# Nanobody mutations at the surface of an acyl carrier protein

The site on this Burkholderiaceae acyl carrier protein places exposed hydrophobic side chains beside acidic ones. A binder has to cover the former without stripping water from the latter and leaving their charges unpaired. Every structure here is modelled, and every effect on binding is a computed judgment rather than a measurement.

Target sequence: MKNELRTIIKDVAHLEASIDHIADSDDLYEAGLSSLNTIQLMLAIEKRFNIEIPDEMLNRQLFQSIDSLAGAVTHLQRAAQSA

Starting nanobody: DVQLVESGGGLVQAGGSLRLSCAASGFTISRALLYWGRQAPGKGREWVSGIAGPGGFPAYASSVKGRFTISRDNAKNTLYLQMNNLKPEDTALYYCVKIERVRDPETGELGYYEYWGQGTQVTVSS

Predicted starting complex, target first:
Amino acid sequence: MKNELRTIIKDVAHLEASIDHIADSDDLYEAGLSSLNTIQLMLAIEKRFNIEIPDEMLNRQLFQSIDSLAGAVTHLQRAAQSA
Amino acid sequence: DVQLVESGGGLVQAGGSLRLSCAASGFTISRALLYWGRQAPGKGREWVSGIAGPGGFPAYASSVKGRFTISRDNAKNTLYLQMNNLKPEDTALYYCVKIERVRDPETGELGYYEYWGQGTQVTVSS
């Protein structure tokens, strides 16, 4: 999952630093994630993992790190399977 | 019917300001995923600014950050783009887009559909 997230971030966000040099807990905004890229990133993640991120989860904290994104994806996938 | 009607474009000198409006009908903007895009002559489309989520989480391209402000007025069902300190490179057709999530009823795969406005021209002279 985290490798897939890194691929999506690389393709969508065009970060100046290589995604391989960004730790899972590193702040993506400090690594160059622009505010516009967060919407494009959200749509790419929803499509790749076939999830729908609820509006209440769409905040700055969601996109803070690879860990934050992975936690949200895992949570939403488990919720969809349990329904 | 979903409709998006942009207005507020025009000719302005560098350093000037314009406020674009996107009047929406057929849906409630407070729950929609909306963004402003632009297309300069002979160039591809560029995402400019978007707004999503109940907290009004705004997003901006680096080229416009600090100069442009996105907002929405839920009572008027209208999306706005305030453009300050305009530059000649901001010259483009500006359009608003609604993103609608759609699931394929056969596969369950999540996709999305885009509704586009006709656009409003912004021309910034030097």

Numbering is sequential along each chain, following no antibody scheme. Initially, binder Leu33, Trp47, Phe57 and Ile99 cover a patch that includes target Ile39, Met42, Leu43 and Phe63, while binder Arg101 pairs with target Glu46 and Glu52. Each variant is made from, and compared with, the current lead, at first the starting nanobody.

## The hydrophobic patch and its polar borders

Relative to the current lead, a variant with glutamine in place of Ala59 and leucine in place of Arg103 is predicted to bind worse. In CDR2, Ala59 only grazes target Leu36 and Thr38, whereas Arg103 in CDR3 hydrogen-bonds to target Asn50. A leucine side chain cannot make that bond, but without a reliable pose the cause remains uncertain.

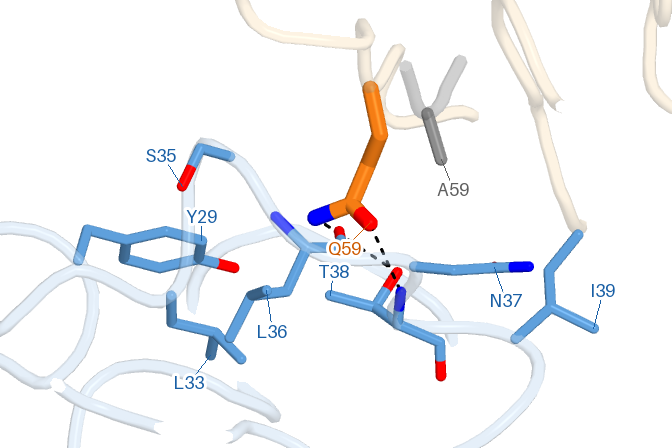
Glutamine (orange) in place of Ala59 (gray), with target residues including Leu36 and Thr38 in blue. Dashes in these pictures mark polar contacts in a single prediction; some don't hold up in repeat predictions, and the text doesn't count them.

Lysine in place of Leu33 and aspartate in place of Phe57 render the binder less sticky in the prediction. Leu33 in CDR1 rests on target Met42, and Phe57 in CDR2 on target Thr38, Arg60 and Phe63. The variant cannot be placed with confidence, plausibly because burying charges at these packing sites is costly.

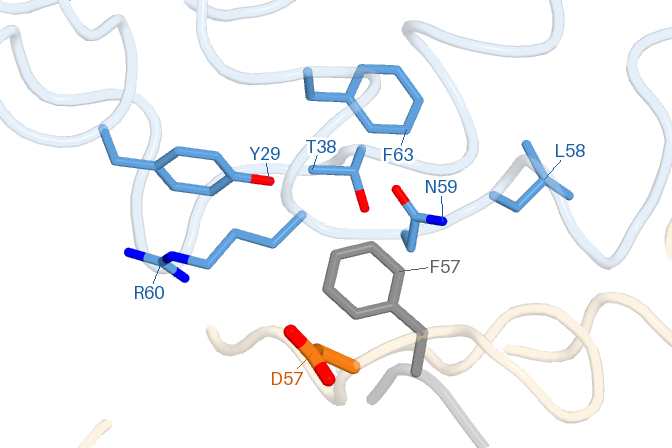
Aspartate in place of Phe57, with target Thr38, Arg60 and Phe63.

Arginine in place of Leu33, with isoleucine in place of Glu109, seems to disfavor the modelled complex. No dependable pose emerges. Since Glu109 in CDR3 only brushes target Asn50, a charge beside target Met42 is again a likely liability.

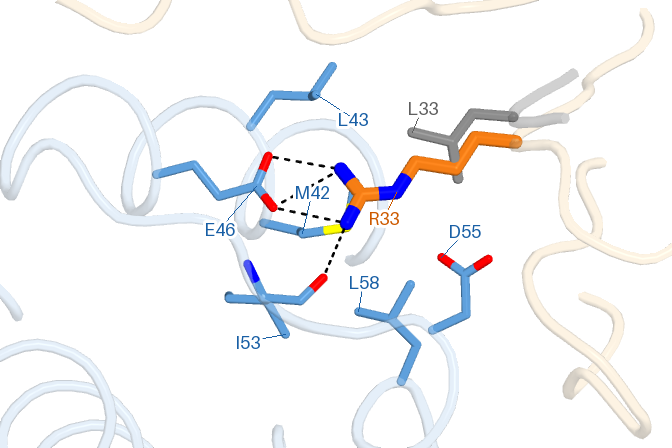
Arginine in place of Leu33, with target Met42, Asp55 and Leu58.

The variant with proline in place of Ala59 and threonine in place of Glu109 shows essentially unchanged predicted binding and is not kept. The proline settles against target Ser35, and the threonine stays at the fringe of target Asn50. Both positions appear to tolerate compact, uncharged residues.

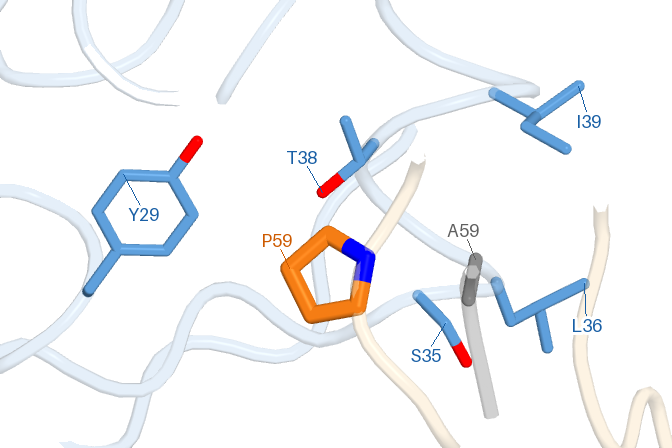
Proline in place of Ala59, with target Ser35, Leu36 and Thr38.

Glutamate in place of Ile51, with tryptophan in place of Arg101, counts as a loss for predicted binding. Ile51 in CDR2 hardly reaches target Ile39, but Arg101 supplements its salt bridges with a hydrogen bond to the target Ile53 backbone. Tryptophan cannot supply that charge pairing, which may explain why no convincing complex forms.

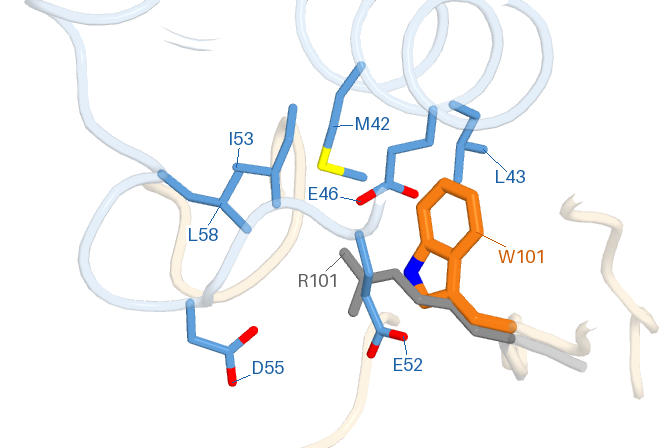
Tryptophan in place of Arg101, overlaid on the earlier pose, with target Glu46, Glu52 and Ile53.

Leucine in place of Ala52 and asparagine in place of Gly108 are expected to improve binding, and this variant becomes the current lead. Where alanine merely skims target Leu58, leucine extends from CDR2 onto target Ile39, Met42 and Leu58. Binder position 108 keeps its backbone hydrogen bond to target Asn50. Fuller hydrophobic packing is the likelier benefit, although binder Phe57 loses target Arg60 and binder Ile99 loses target Leu43.

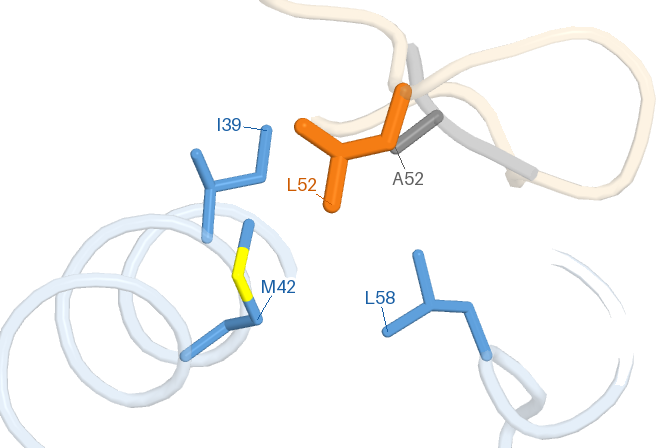
Leucine in place of Ala52, with target Ile39, Met42 and Leu58.

Methionine in place of Leu52, isoleucine in place of Phe57 and glycine in place of Leu110 make the modelled binder far less sticky. The first two alter the side chains covering the hydrophobic patch, while glycine removes the CDR3 side chain lying across target Glu46 and Glu52. The pose is unresolved, and the damage cannot be apportioned.

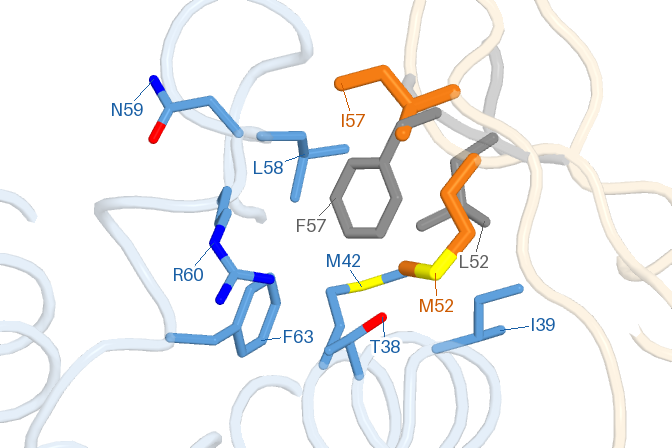
Methionine in place of Leu52 and isoleucine in place of Phe57, overlaid on the earlier pose, with target Ile39, Met42 and Phe63.

## CDR3 and the surface around target Glu46

Asparagine in place of Phe57, with tyrosine in place of Arg101, is predicted to strongly disfavor complex formation. In the current lead, Phe57 meets target Thr38, Asn59 and Phe63, and Arg101 pairs with target Glu46. Giving up both that ring and that charge probably explains the lack of a credible pose.

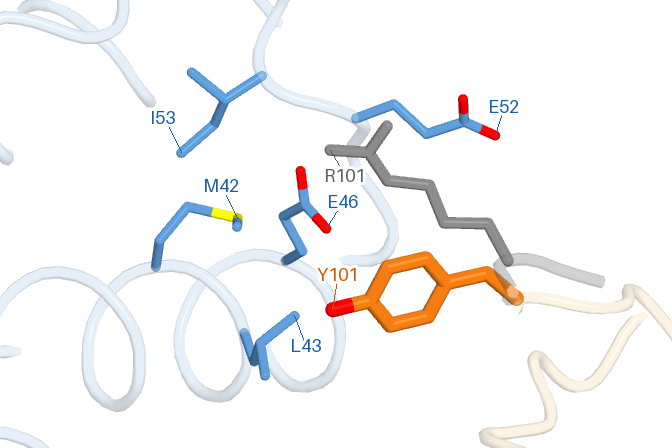
Tyrosine in place of Arg101, overlaid on the earlier pose, with target Glu46 and Glu52.

The variant with isoleucine in place of Arg103 and arginine in place of Tyr112 shows much poorer computed binding. Arg103 engages target Asn50 and Glu52 in the current lead, while Tyr112 lies on target Leu43 and hydrogen-bonds to its backbone and to target Glu46. No reliable structure results, but moving the positive charge along CDR3 apparently cannot replace these specific contacts.

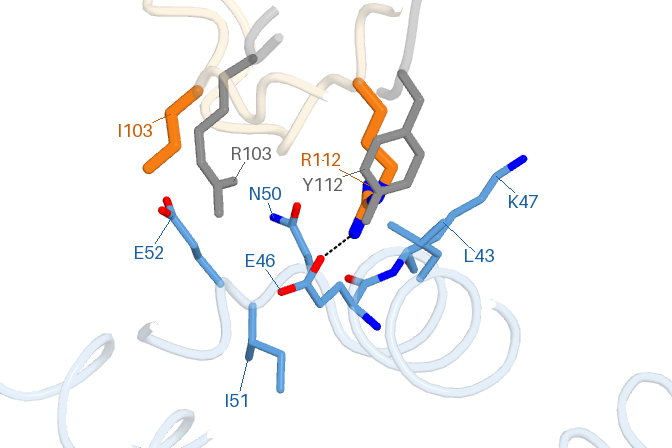
Isoleucine in place of Arg103 and arginine in place of Tyr112, with target Leu43, Glu46, Asn50 and Glu52.

Arginine in place of Glu109, with tyrosine in place of Glu114, is a predicted win for binding, and both mutations are carried forward. Arg109 brushes target Lys47 as well as Asn50, Tyr114 just reaches target Leu43 where glutamate had no steady partner, and binder Ile99 regains that same leucine. These contacts are modest, so removing negative charges near an acidic surface may matter more.

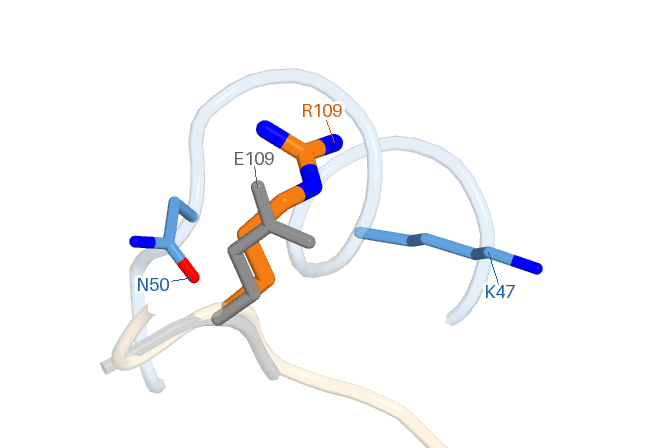
Arginine in place of Glu109, with target Lys47 and Asn50.

## The acidic edge from target Glu46 to Glu56

Tyrosine in place of Leu33, threonine in place of Gly55 and arginine in place of Tyr113 render the binder stickier as modelled, and all three enter the current lead. Tyr33 keeps target Met42, adds target Leu58 and hydrogen-bonds to target Asp55, suiting a boundary between nonpolar and charged surface. Thr55 makes only glancing contact, and position 113 has no steady partner before or after. Elsewhere, binder Arg109 gains a hydrogen bond to the target Lys47 backbone. Tyrosine is the most plausible contributor, though it is not tested alone.

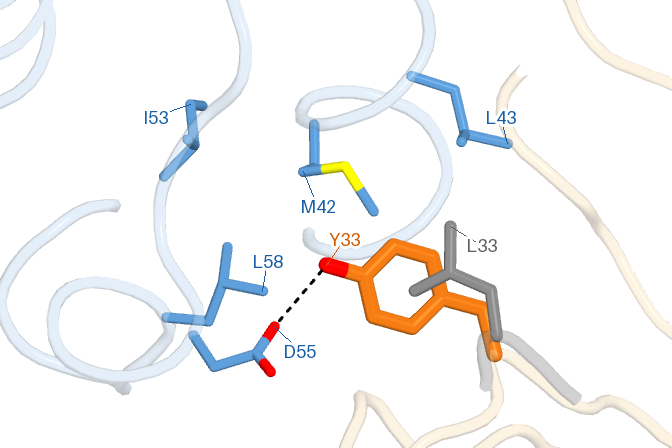
Tyrosine in place of Leu33, with target Met42, Asp55 and Leu58.

Lysine in place of Arg103, with arginine in place of Tyr112, seems to sharply disfavor the computed complex. Its geometry is uncertain. Keeping a positive charge at position 103 does not rescue this pairing, suggesting that the tyrosine's contacts with target Leu43 and Glu46 matter, that lysine cannot bridge target Asn50 and Glu52, or both.

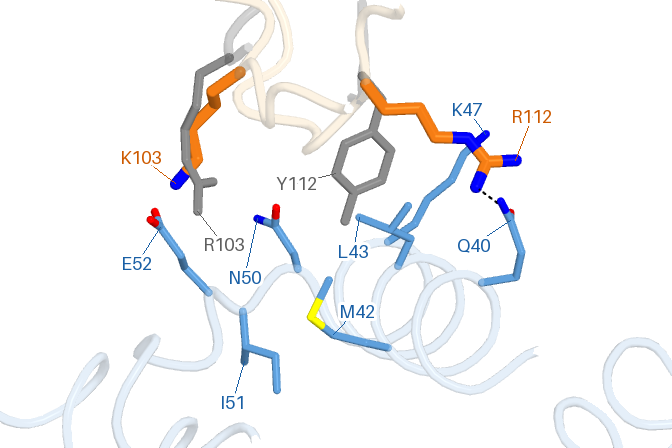
Lysine in place of Arg103 and arginine in place of Tyr112, with target Leu43, Asn50 and Glu52.

The variant with asparagine in place of Tyr33 and histidine in place of Thr55 shows poorer predicted binding. Asn33 holds none of the tyrosine's contacts, and His55 only grazes target Asp55. Binder Tyr35 picks up target Ile39 as binder Trp47 releases it. Asparagine is probably too short and polar to cover target Met42.

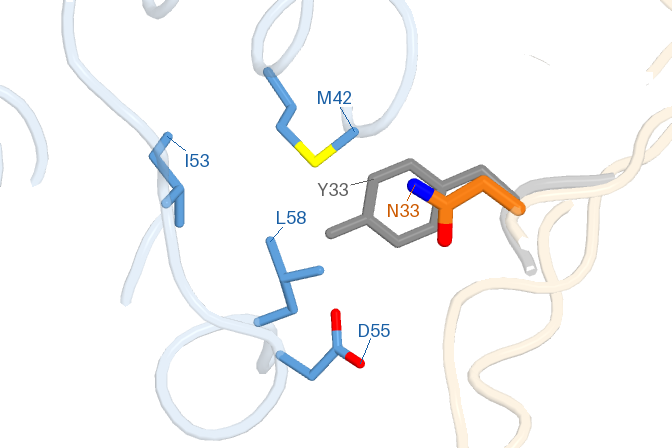
Asparagine in place of Tyr33, with target Met42, Asp55 and Leu58.

Arginine in place of Pro54, with isoleucine in place of Pro58, rates as a gain in predicted binding, and both CDR2 mutations are kept. Pro54 simply rests on target Asp55, whereas Arg54 makes a backbone hydrogen bond to it and a salt bridge to target Glu56. Unlike proline, arginine offers both a backbone NH and a charge, which may explain the gain. Position 58 still only skims target Ser35. Binder Thr55 and Phe57 pack more extensively, while binder Tyr33 and Ile99 lose some packing.

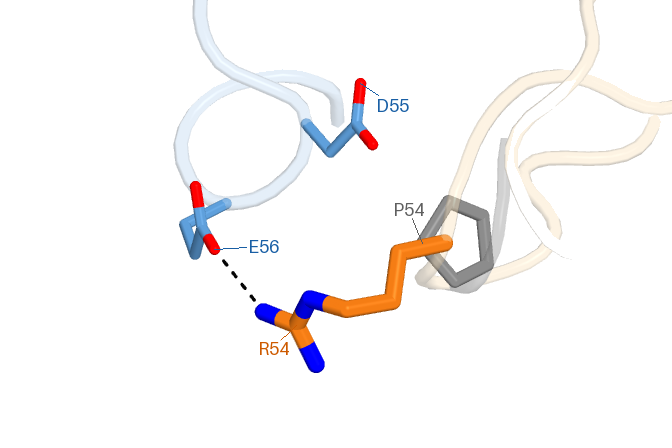
Arginine in place of Pro54, with target Asp55 and Glu56.

Relative to the current lead, a variant with phenylalanine in place of Tyr33 and histidine in place of Tyr112 is expected to bind about equally well, and is not adopted. Phe33 retains target Met42 without the hydrogen bond to target Asp55. His112 still lies on target Leu43 and bonds to target Glu46, but loses the bond to the leucine's backbone. The rings may therefore matter more than the hydroxyls.

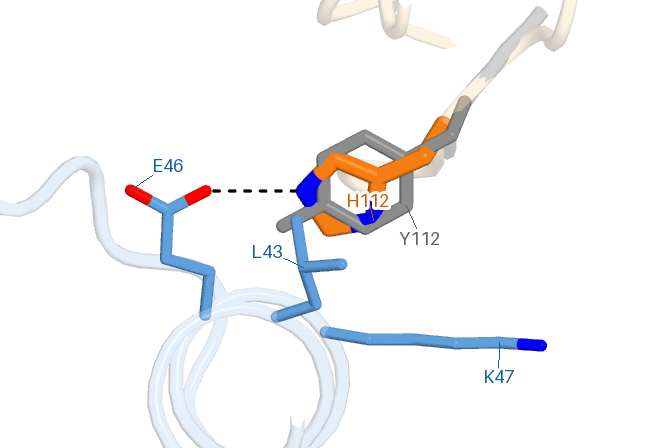
Histidine in place of Tyr112, with target Leu43, Glu46 and Lys47.

## The target loop around Asn50 and the rim at Ser35

Isoleucine in place of Arg101 and histidine in place of Arg109 leave the binder far less sticky in the prediction, with no trustworthy pose. Isoleucine cannot pair with target Glu46 and Glu52, and histidine may fall short of the target Lys47 backbone. The salt bridges are probably the greater loss.

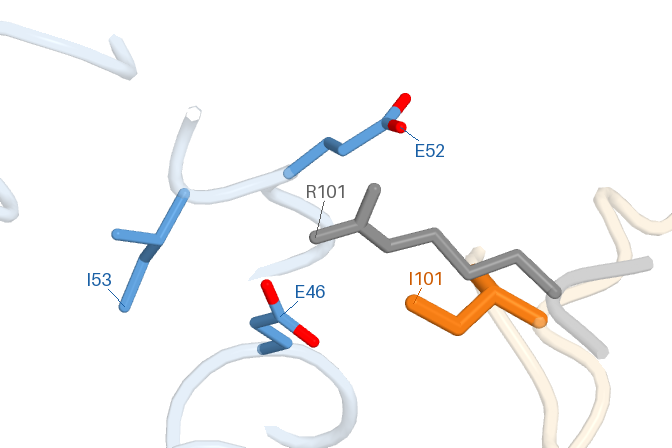
Isoleucine in place of Arg101, with target Glu46, Glu52 and Ile53.

Lysine in place of Arg101, with serine in place of Leu110, appears to strongly disfavor the modelled complex. Lysine keeps the salt bridge to target Glu46 but loses that to target Glu52, along with the hydrogen bond to target Ile53. Serine adds a hydrogen bond to target Asn50 yet gives up leucine's packing, and binder Arg103 also loses its salt bridge. Charge alone seems insufficient here: arginine's branched group, leucine's cover, or both may hold the network together.

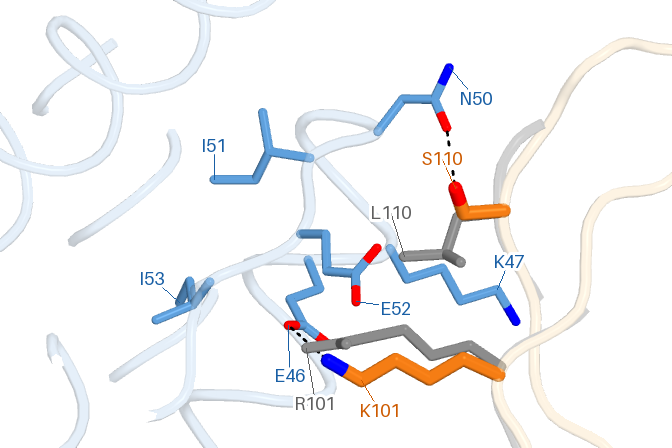
Lysine in place of Arg101 and serine in place of Leu110, with target Glu46, Asn50, Glu52 and Ile53.

The variant with leucine in place of Ala59 and glutamate in place of Arg103 shows much poorer predicted binding. Leucine touches target Ser35 and Ile39, as alanine does in the current lead, whereas glutamate abandons target Asn50 and Glu52. Repulsion between carboxylates is the simplest explanation, although binder Leu52 and Phe57 also lose some packing, so the bulkier leucine may contribute.

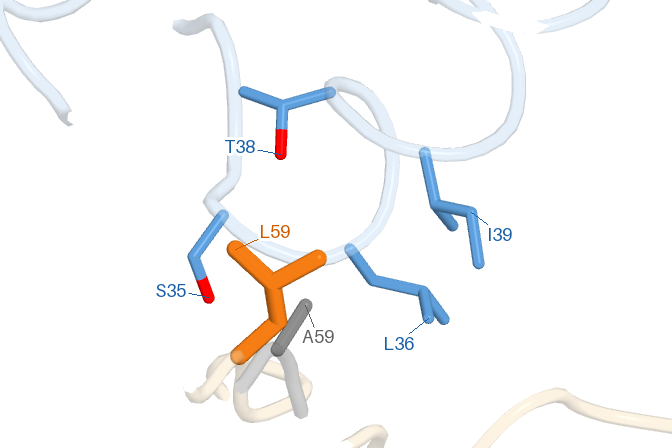
Leucine in place of Ala59, with target Ser35 and Ile39.

## The interface as a whole

The best design is the variant that introduces Arg54 and Ile58, and it is predicted to bind far better than the starting nanobody, with a confidently modelled interface. It also carries Tyr33, Leu52, Thr55, Asn108, Arg109, Arg113 and Tyr114.

Its sequence: DVQLVESGGGLVQAGGSLRLSCAASGFTISRAYLYWGRQAPGKGREWVSGILGRTGFIAYASSVKGRFTISRDNAKNTLYLQMNNLKPEDTALYYCVKIERVRDPETNRLGYRYYWGQGTQVTVSS

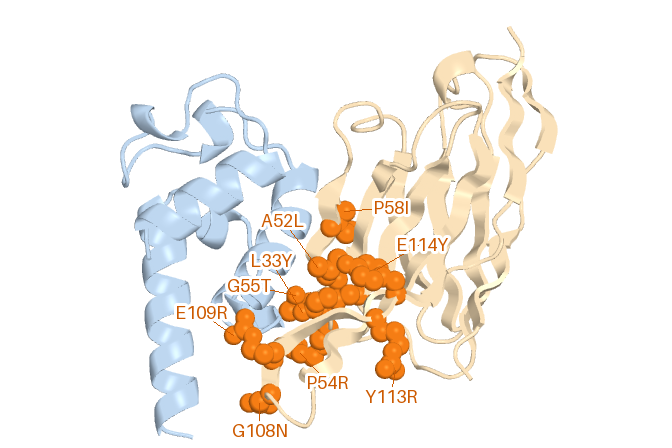
The final complex, with the target pale blue, the binder pale orange and side chains that differ from the start as orange spheres.

The predictions favor nonpolar cover over target Ile39, Met42, Leu43 and Leu58, supplied by framework Trp47, leucine at binder position 52 and aromatic rings at 33 and 57. At binder position 112, they favor a ring that can also hydrogen-bond to target Glu46. Along the acidic edge, they favor arginines at binder positions 101, 103 and 54, which between them pair with target Glu46, Glu52 and Glu56, with binder Leu110 packed alongside and the CDR3 backbone bonded to target Asn50.

Because mutations come in groups, each preference is an inference. On that basis, the predictions argue against charged or small polar residues at binder positions 33 and 57, acidic residues at 103, 109 and 114, arginine at 112, a small side chain at 110, and replacing Arg101, even with lysine.